# Minibinder design against a bacterial gliding motility protein

The target is a bacterial gliding motility protein, or possibly one domain of it.

Target sequence: MKYTLAHEQLNGIEEVLQKDLMELGVHCVVLIDMAGNIIADLDNGEMGHDVYTLAALAAGNFGAISAMAKIIGEDEFSLLFHKGKRENIHFSKVMNDFLLVTIFGKETSLGFLRLKVAESIGKMEKILGP

Starting 66-residue minibinder: GPLKFTPREREIVRFFEGPIAQLEAAIEAAENSPRRDELIVSLLRSQLAEVRRFFRKYLAQVRARQ

The two are predicted to dock like this:
Amino acid sequence: MKYTLAHEQLNGIEEVLQKDLMELGVHCVVLIDMAGNIIADLDNGEMGHDVYTLAALAAGNFGAISAMAKIIGEDEFSLLFHKGKRENIHFSKVMNDFLLVTIFGKETSLGFLRLKVAESIGKMEKILGP
Amino acid sequence: GPLKFTPREREIVRFFEGPIAQLEAAIEAAENSPRRDELIVSLLRSQLAEVRRFFRKYLAQVRARQ
């Protein structure tokens, strides 16, 4: 699926991600479409990861694995969070057309992150429209 | 000879073979990359583990109905 975003929509999305997530202290957020194109990426300036490779792999693999979960009646919640050695990754769908990938450290509570992600998704869905 | 599966079981095997092979290849590429990123490797390994679990569970469900 292809999306064409106006500059105002992109700026609004970046403002939401900056205020709701980056100011929470997460290390990186990336919004991607289901083809793997990066719509927005923000980081704290100290990223040690290949964000573009991570985003492309996350989009392709998450979509396929989520479809499998649906077919076999599994809950996809275990696919929404990955605990790494030093950093964690959270995944959320936005309007079923985008994937929000958040990389964060041990200092950030997953529970609180999930609340802020849900708030930011609501705001982004209003910007993107039906 | 090849393993004996019912037609339904063979469909399930075929459905999972591709995704499993793709994840295995992605893990190999990530492990051998000059810019090896342990977060990416661990994510891919976790995803492969989930797909294998889904395969085993679904195959068992189908077999239980036979």

The target's site combines a largely nonpolar helical surface, from T53 to I72, with strand residues H82, I89 and F91. Loops carrying H49, D50 and E74 border it. The binder engages it mainly through helix 2, helped by helix 1 and the connecting loop.

All structures and binding outcomes here are computed rather than measured. Each step mutates the working design, the best so far, and mutations are dropped unless said to be kept.

## The bordering loops and the strand face

Step 1 is K57S, at a helix 2 lysine that lies against target E74 and forms a salt bridge with it. The mutation yields a binder predicted to be about equivalent to the working design. Serine hydrogen bonds to E74 instead, suggesting that this charge pair is dispensable.

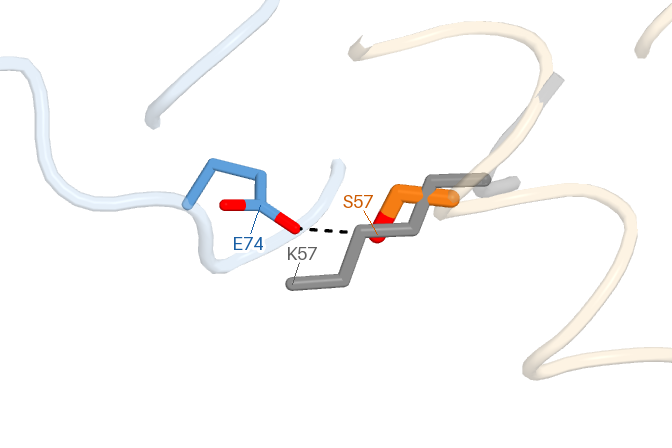
K57S is shown beside target E74, with the old side chain gray, the new one orange and the target blue. Each close-up shows one of several predicted models, with close polar atoms joined by dashes; the discussion ignores those that don't recur across predictions.

Step 2 pairs F16Y with D37P. Binder F16 grazes target M68, while D37 in the loop rests on target H49 and hydrogen bonds to it. Predicted binding strength seems level with the working design. Y16 settles onto M68 and P37 makes no lasting contact, so a gain may offset a loss, or neither may matter much.

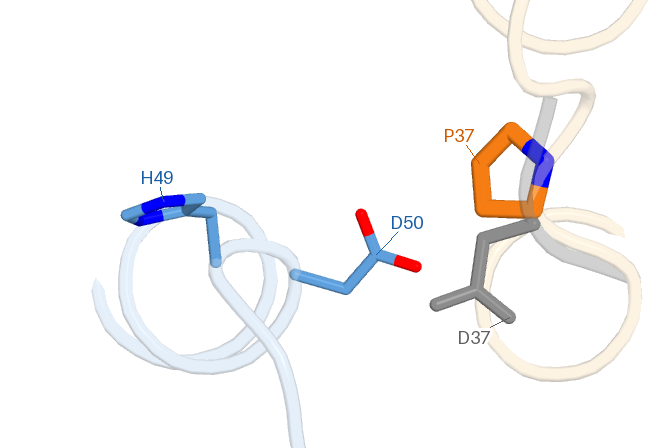
D37P is shown near target H49 and D50.

Step 3 is L43W, at a helix 2 leucine touching target H82, I89 and F91. Following this mutation, the target is expected to be bound better, and L43W joins the working design. Tryptophan keeps those contacts and the backbone hydrogen bond to H82, and also reaches target L54, L57 and A58. Its large ring probably fills space between the target's strands and helix. Elsewhere, the binder's loop gains contacts with target H49 and D50, while binder Q47 lets go of target N61 and I65.

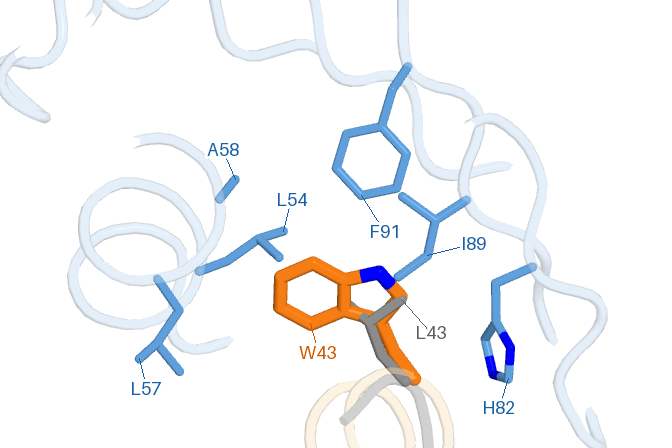
L43W is shown among target L54, L57, A58, H82, I89 and F91.

## The helical face and its margins

Step 4 combines Q22H and F54Y. Binder Q22, in helix 1, has no stable target contact, and F54, in helix 2, lies against target A69, I72, E74 and L79. Predicted binding worsens sharply. The variant cannot be placed reliably on the target, so contacts offer no explanation and neither mutation can be singled out.

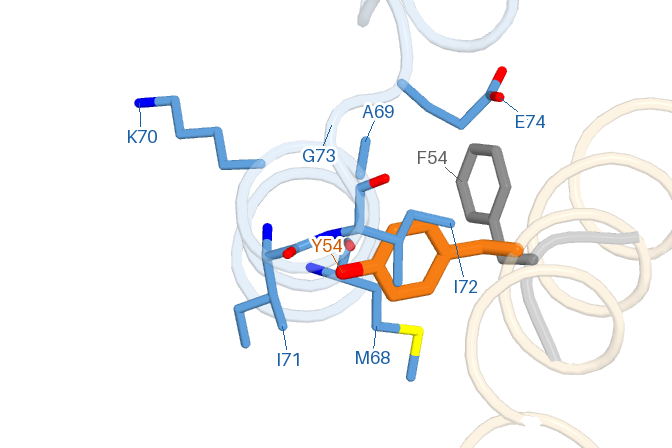
F54Y is overlaid on the earlier design's pose, near target M68, A69, I72 and E74.

Step 5 combines P19F and F54Y. Binder P19, in helix 1, touches only target M68, and F54 sits as just described. The pair yields a far tighter predicted binder, and both mutations are kept. F19 spreads over target N61, A64, I65 and M68, while Y54 covers target I65, M68, A69 and I72 and hydrogen bonds to S78. Binder Q47 also regains its hydrogen bond to N61. Fuller burial of the nonpolar helix is a likely reason, though neither mutation is tested alone. Together with step 4, this shows how much the outcome with F54Y depends on what accompanies it.

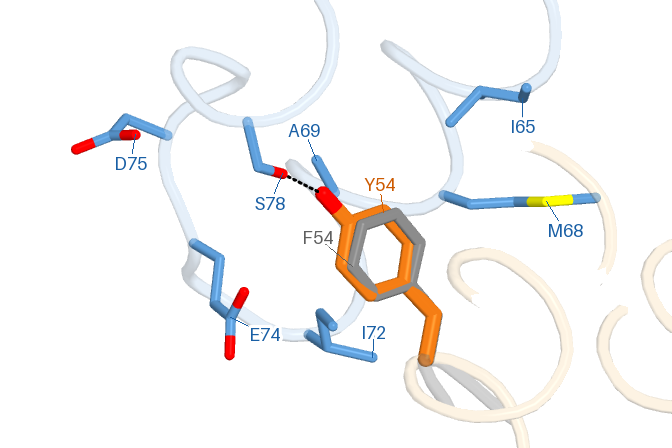
F54Y is shown with target I65, M68, A69, I72 and S78.

Step 6 is E50K, reversing the charge of a helix 2 glutamate that hydrogen bonds to target S78. Computed binding strength seems far lower than for the working design. No dependable pose emerges. Lysine's side chain cannot accept a hydrogen bond as glutamate's can, which may contribute.

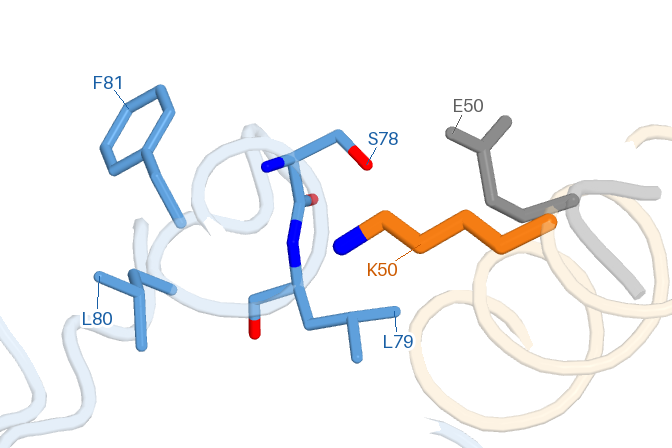
E50K is overlaid on the earlier design's pose, beside target S78, L79, L80 and F81.

Step 7 makes L23R and D37S. Binder L23, in helix 1, brushes target N61, and D37 hydrogen bonds to target H49 and the backbone of D50. Following these mutations, the target is expected to be bound worse. R23 gains a hydrogen bond to N61, but S37 hardly reaches H49, and binder I40 leaves target T53 and L54. The losses around the loop may outweigh the new bond.

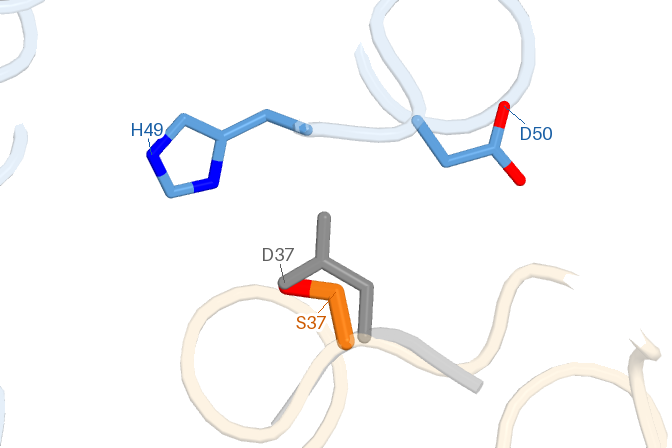
D37S is shown near target H49 and D50.

Step 8 makes L23I and Y54R. Binder L23 is only just in reach of target N61, whereas Y54 covers the target helix around M68 and bonds to S78. Modelled binding worsens greatly, and the binder's placement becomes uncertain. Putting a charge on that nonpolar patch is a plausible cause, although L23I may share the responsibility.

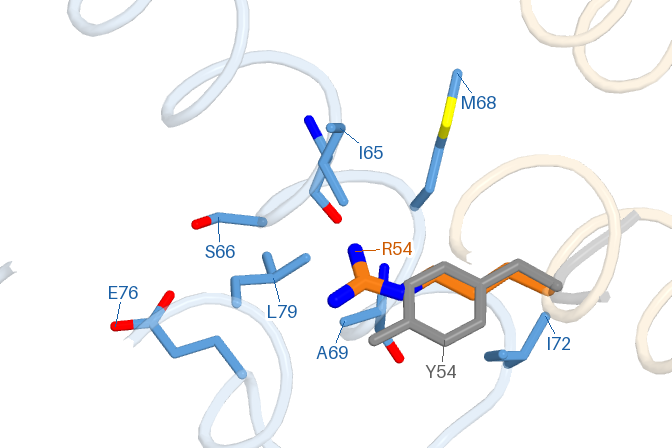
Y54R is overlaid on the earlier design's pose, among target I65, M68, A69, I72 and L79.

Step 9 is I12V, trimming a helix 1 residue that rests on target I71. This yields a binder predicted to match the working design. Valine still reaches I71, so the extra carbon of isoleucine appears to add little.

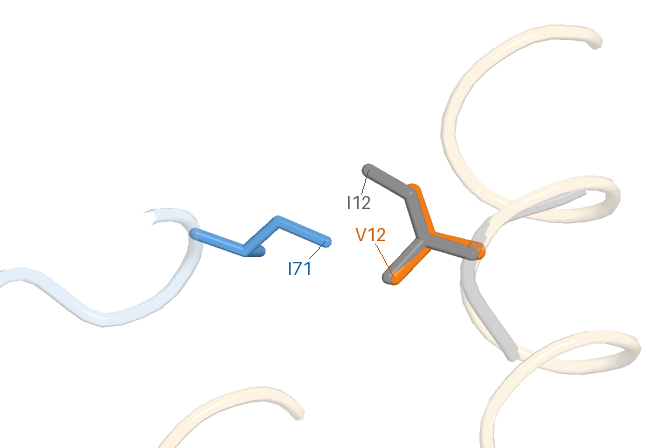
I12V is shown beside target I71.

## Along helix 2

Step 10 is L39T, at a leucine near the start of helix 2 that nestles among target H49, E87, I89 and I103. Predicted binding strength seems much lower than for the working design. Threonine holds none of these contacts, and binder I40 loses target D50. The new side chain is probably too short and polar for this recess.

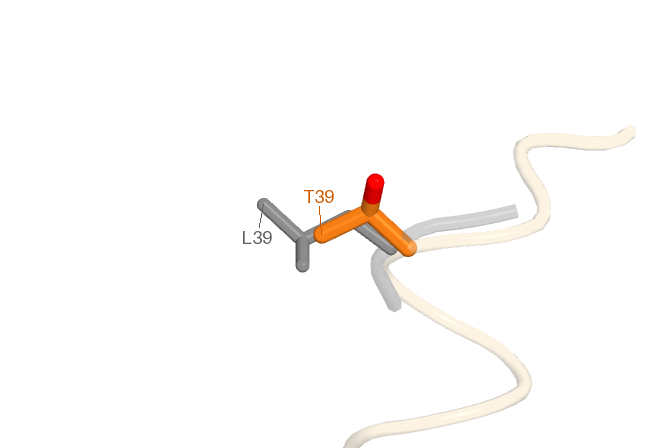
L39T is shown with the old binder laid onto the new pose and no target residue near enough to draw.

Step 11 is R53L, at a helix 2 arginine that forms a salt bridge with target E74. Following the mutation, the target is expected to be bound about as well as before. Leucine makes no persistent contact. Binder K57 lies less closely against E74 but keeps its own salt bridge, which may be enough.

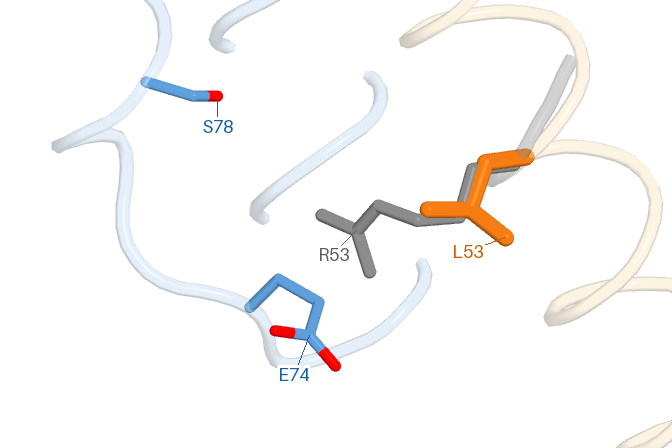
R53L is shown near target E74 and S78.

Step 12 combines F19I and L39I. Binder F19 covers target N61, A64, I65 and M68, and L39 sits among target H49, E87, I89 and I103. Computed binding worsens markedly. I19 retains only A64 and M68, while I39 loses H49 and I103 and picks up target N88. Binder Q47 and E50 also lose their hydrogen bonds. Isoleucine, which branches close to the backbone, may fit both sites poorly, but the two effects cannot be separated.

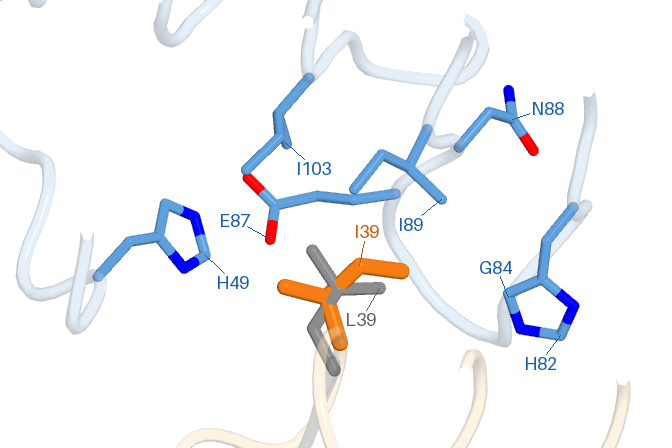
L39I is shown with target H49, E87, N88, I89 and I103.

Step 13 makes W43L and Y54L. Binder W43 spans the target's strands and helix, and Y54 covers the target's I65 to I72 patch and bonds to S78. The pair yields a far looser predicted binder. Leucine at 43 touches only target H82 and F91, leucine at 54 loses I65 and S78, and binder F15 loses target A64, A67 and I71. The smaller side chains probably leave both sites underfilled, which for position 43 agrees with step 3.

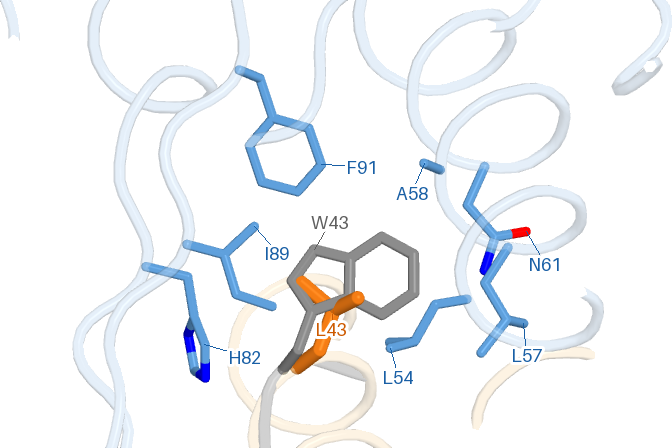
W43L is shown among target L54, L57, A58, H82, I89 and F91.

## The binder's loop

Step 14 pairs D37Y with S46H. Binder D37 hydrogen bonds to target H49 and the D50 backbone, and S46, in helix 2, skims target H82. Modelled binding strength seems lower than for the working design. Y37 leans on D50 without either bond, H46 makes only glancing contacts, and binder R35, L39 and I40 each lose some packing. A bulky ring may unsettle the loop, though S46H could also contribute.

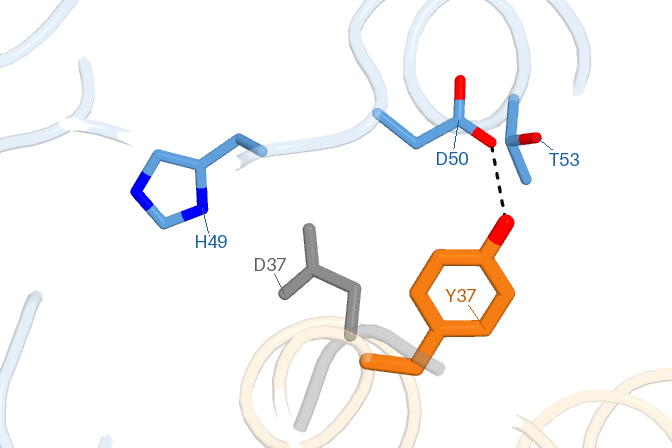
D37Y is shown near target H49, D50 and T53.

Step 15 is R35D, at a loop arginine that hydrogen bonds to the backbone of target H49 and lies against D50. Following this charge reversal, the target is expected to be bound about equally well. Aspartate keeps neither contact, suggesting that these peripheral interactions are worth little.

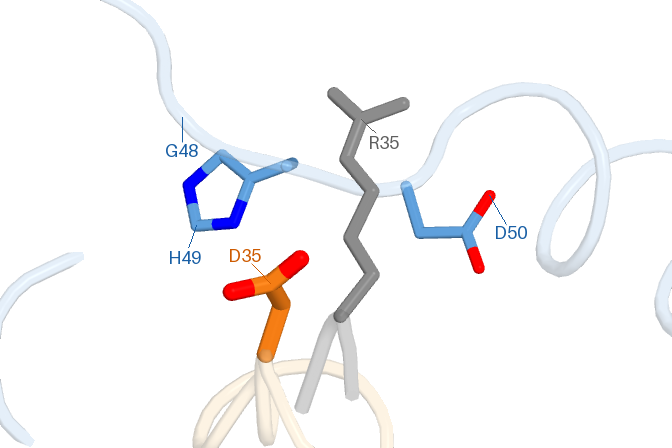
R35D is shown beside target G48, H49 and D50.

## The nonpolar patches on helix and strands

Step 16 combines F19Q and K57N. Binder F19 covers the target helix from N61 to M68, and K57 touches target I72 and pairs with E74. Predicted binding worsens steeply, with no trustworthy pose to inspect. Because serine is tolerated at 57 in step 1, the polar replacement for F19 is the likelier cause, although it is not isolated.

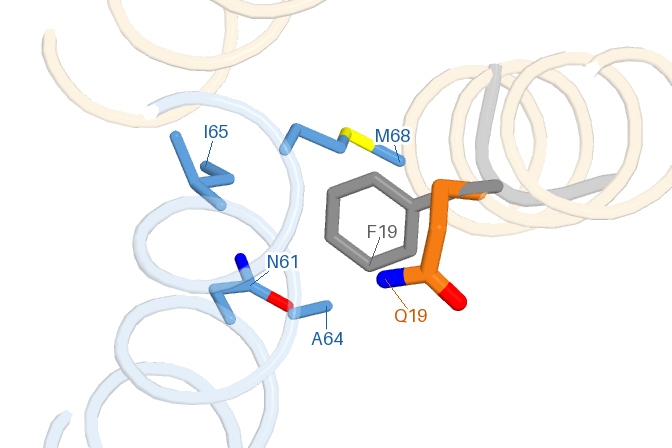
F19Q is overlaid on the earlier design's pose, with target N61, A64, I65 and M68.

Step 17 is L39F, enlarging the binder leucine that sits among target H49, E87, I89 and I103. This yields a much looser predicted binder. Phenylalanine keeps those neighbors and adds target N88, but binder W43 loses its backbone hydrogen bond to target H82, and binder I40 leaves target T53. The ring may wedge helix 2 out of place, so touching more residues need not mean a better fit.

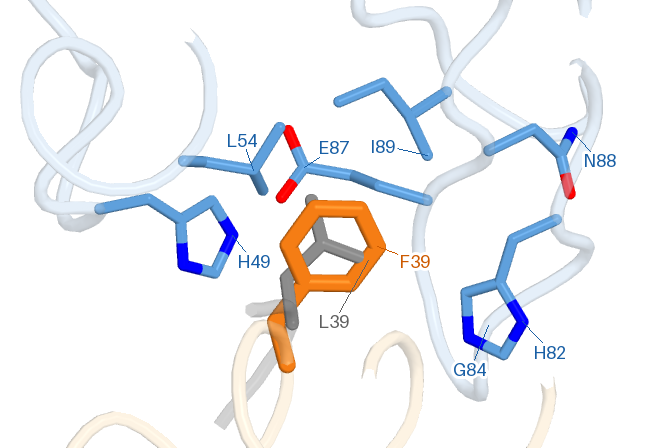
L39F is shown among target H49, H82, E87, N88 and I89.

Step 18 makes F19V and D37Y, changing the binder ring that covers target N61, A64, I65 and M68 and the aspartate bonded to target H49 and D50. Computed binding strength seems far lower than for the working design. V19 reaches only M68. Y37 rests on H49 and D50 without hydrogen bonds, and binder L39 loses H49. The drop exceeds that of step 14, which also includes D37Y, suggesting an added cost from shrinking F19.

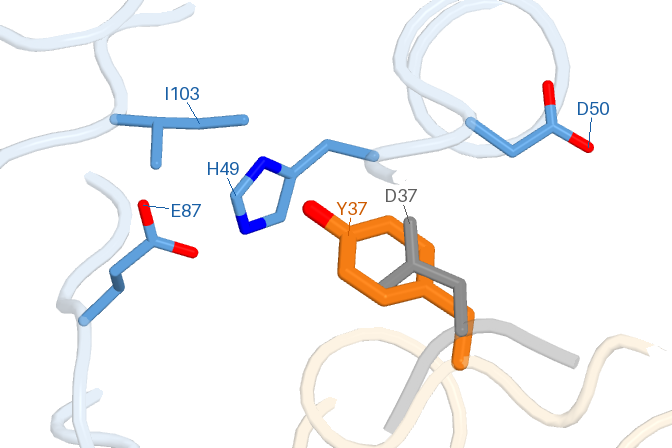
D37Y is shown with target H49, D50, E87 and I103.

Step 19 is W43E, at the binder tryptophan lodged among target L54, L57, A58, H82, I89 and F91. Following this mutation, the target is expected to be bound far worse. No reliable pose is found, but glutamate would probably both underfill this mostly nonpolar pocket and bury a charge in it.

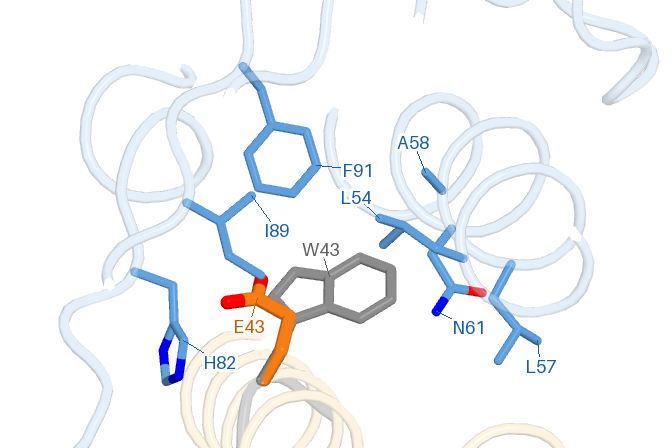
W43E is overlaid on the earlier design's pose, among target L54, L57, A58, H82, I89 and F91.

## The whole interface

The best design is the one from step 5. It carries P19F, L43W and F54Y, has a confidently modelled interface, and is predicted to bind far better than the start.

Final sequence: GPLKFTPREREIVRFFEGFIAQLEAAIEAAENSPRRDELIVSWLRSQLAEVRRYFRKYLAQVRARQ

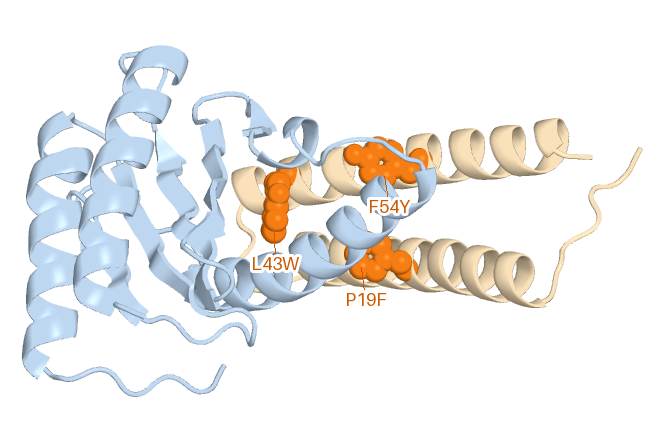
The final complex is shown with the target pale blue, the binder pale orange and the side chains that differ from the start as orange spheres.

The predictions favor well-fitted nonpolar side chains at binder positions 19, 39, 43 and 54. The clearest evidence supports tryptophan at 43, bridging the target's strands and helix, and leucine at 39, beside target I89 and I103. Phenylalanine at 19 and tyrosine at 54 are favored together over target I65 and M68, though their support comes only from paired mutations.

Among the binder's polar residues, the predictions favor keeping E50 facing target S78 and, less certainly, D37 beside target H49, since a variant with proline there is tolerated in the starting design. Binder positions 12, 35, 53 and 57 each accept a single substitution with little predicted effect. The changes to avoid are a smaller or charged residue at 43, threonine or phenylalanine at 39, lysine at 50 and, probably, loss of the aromatic ring at 19 or 54.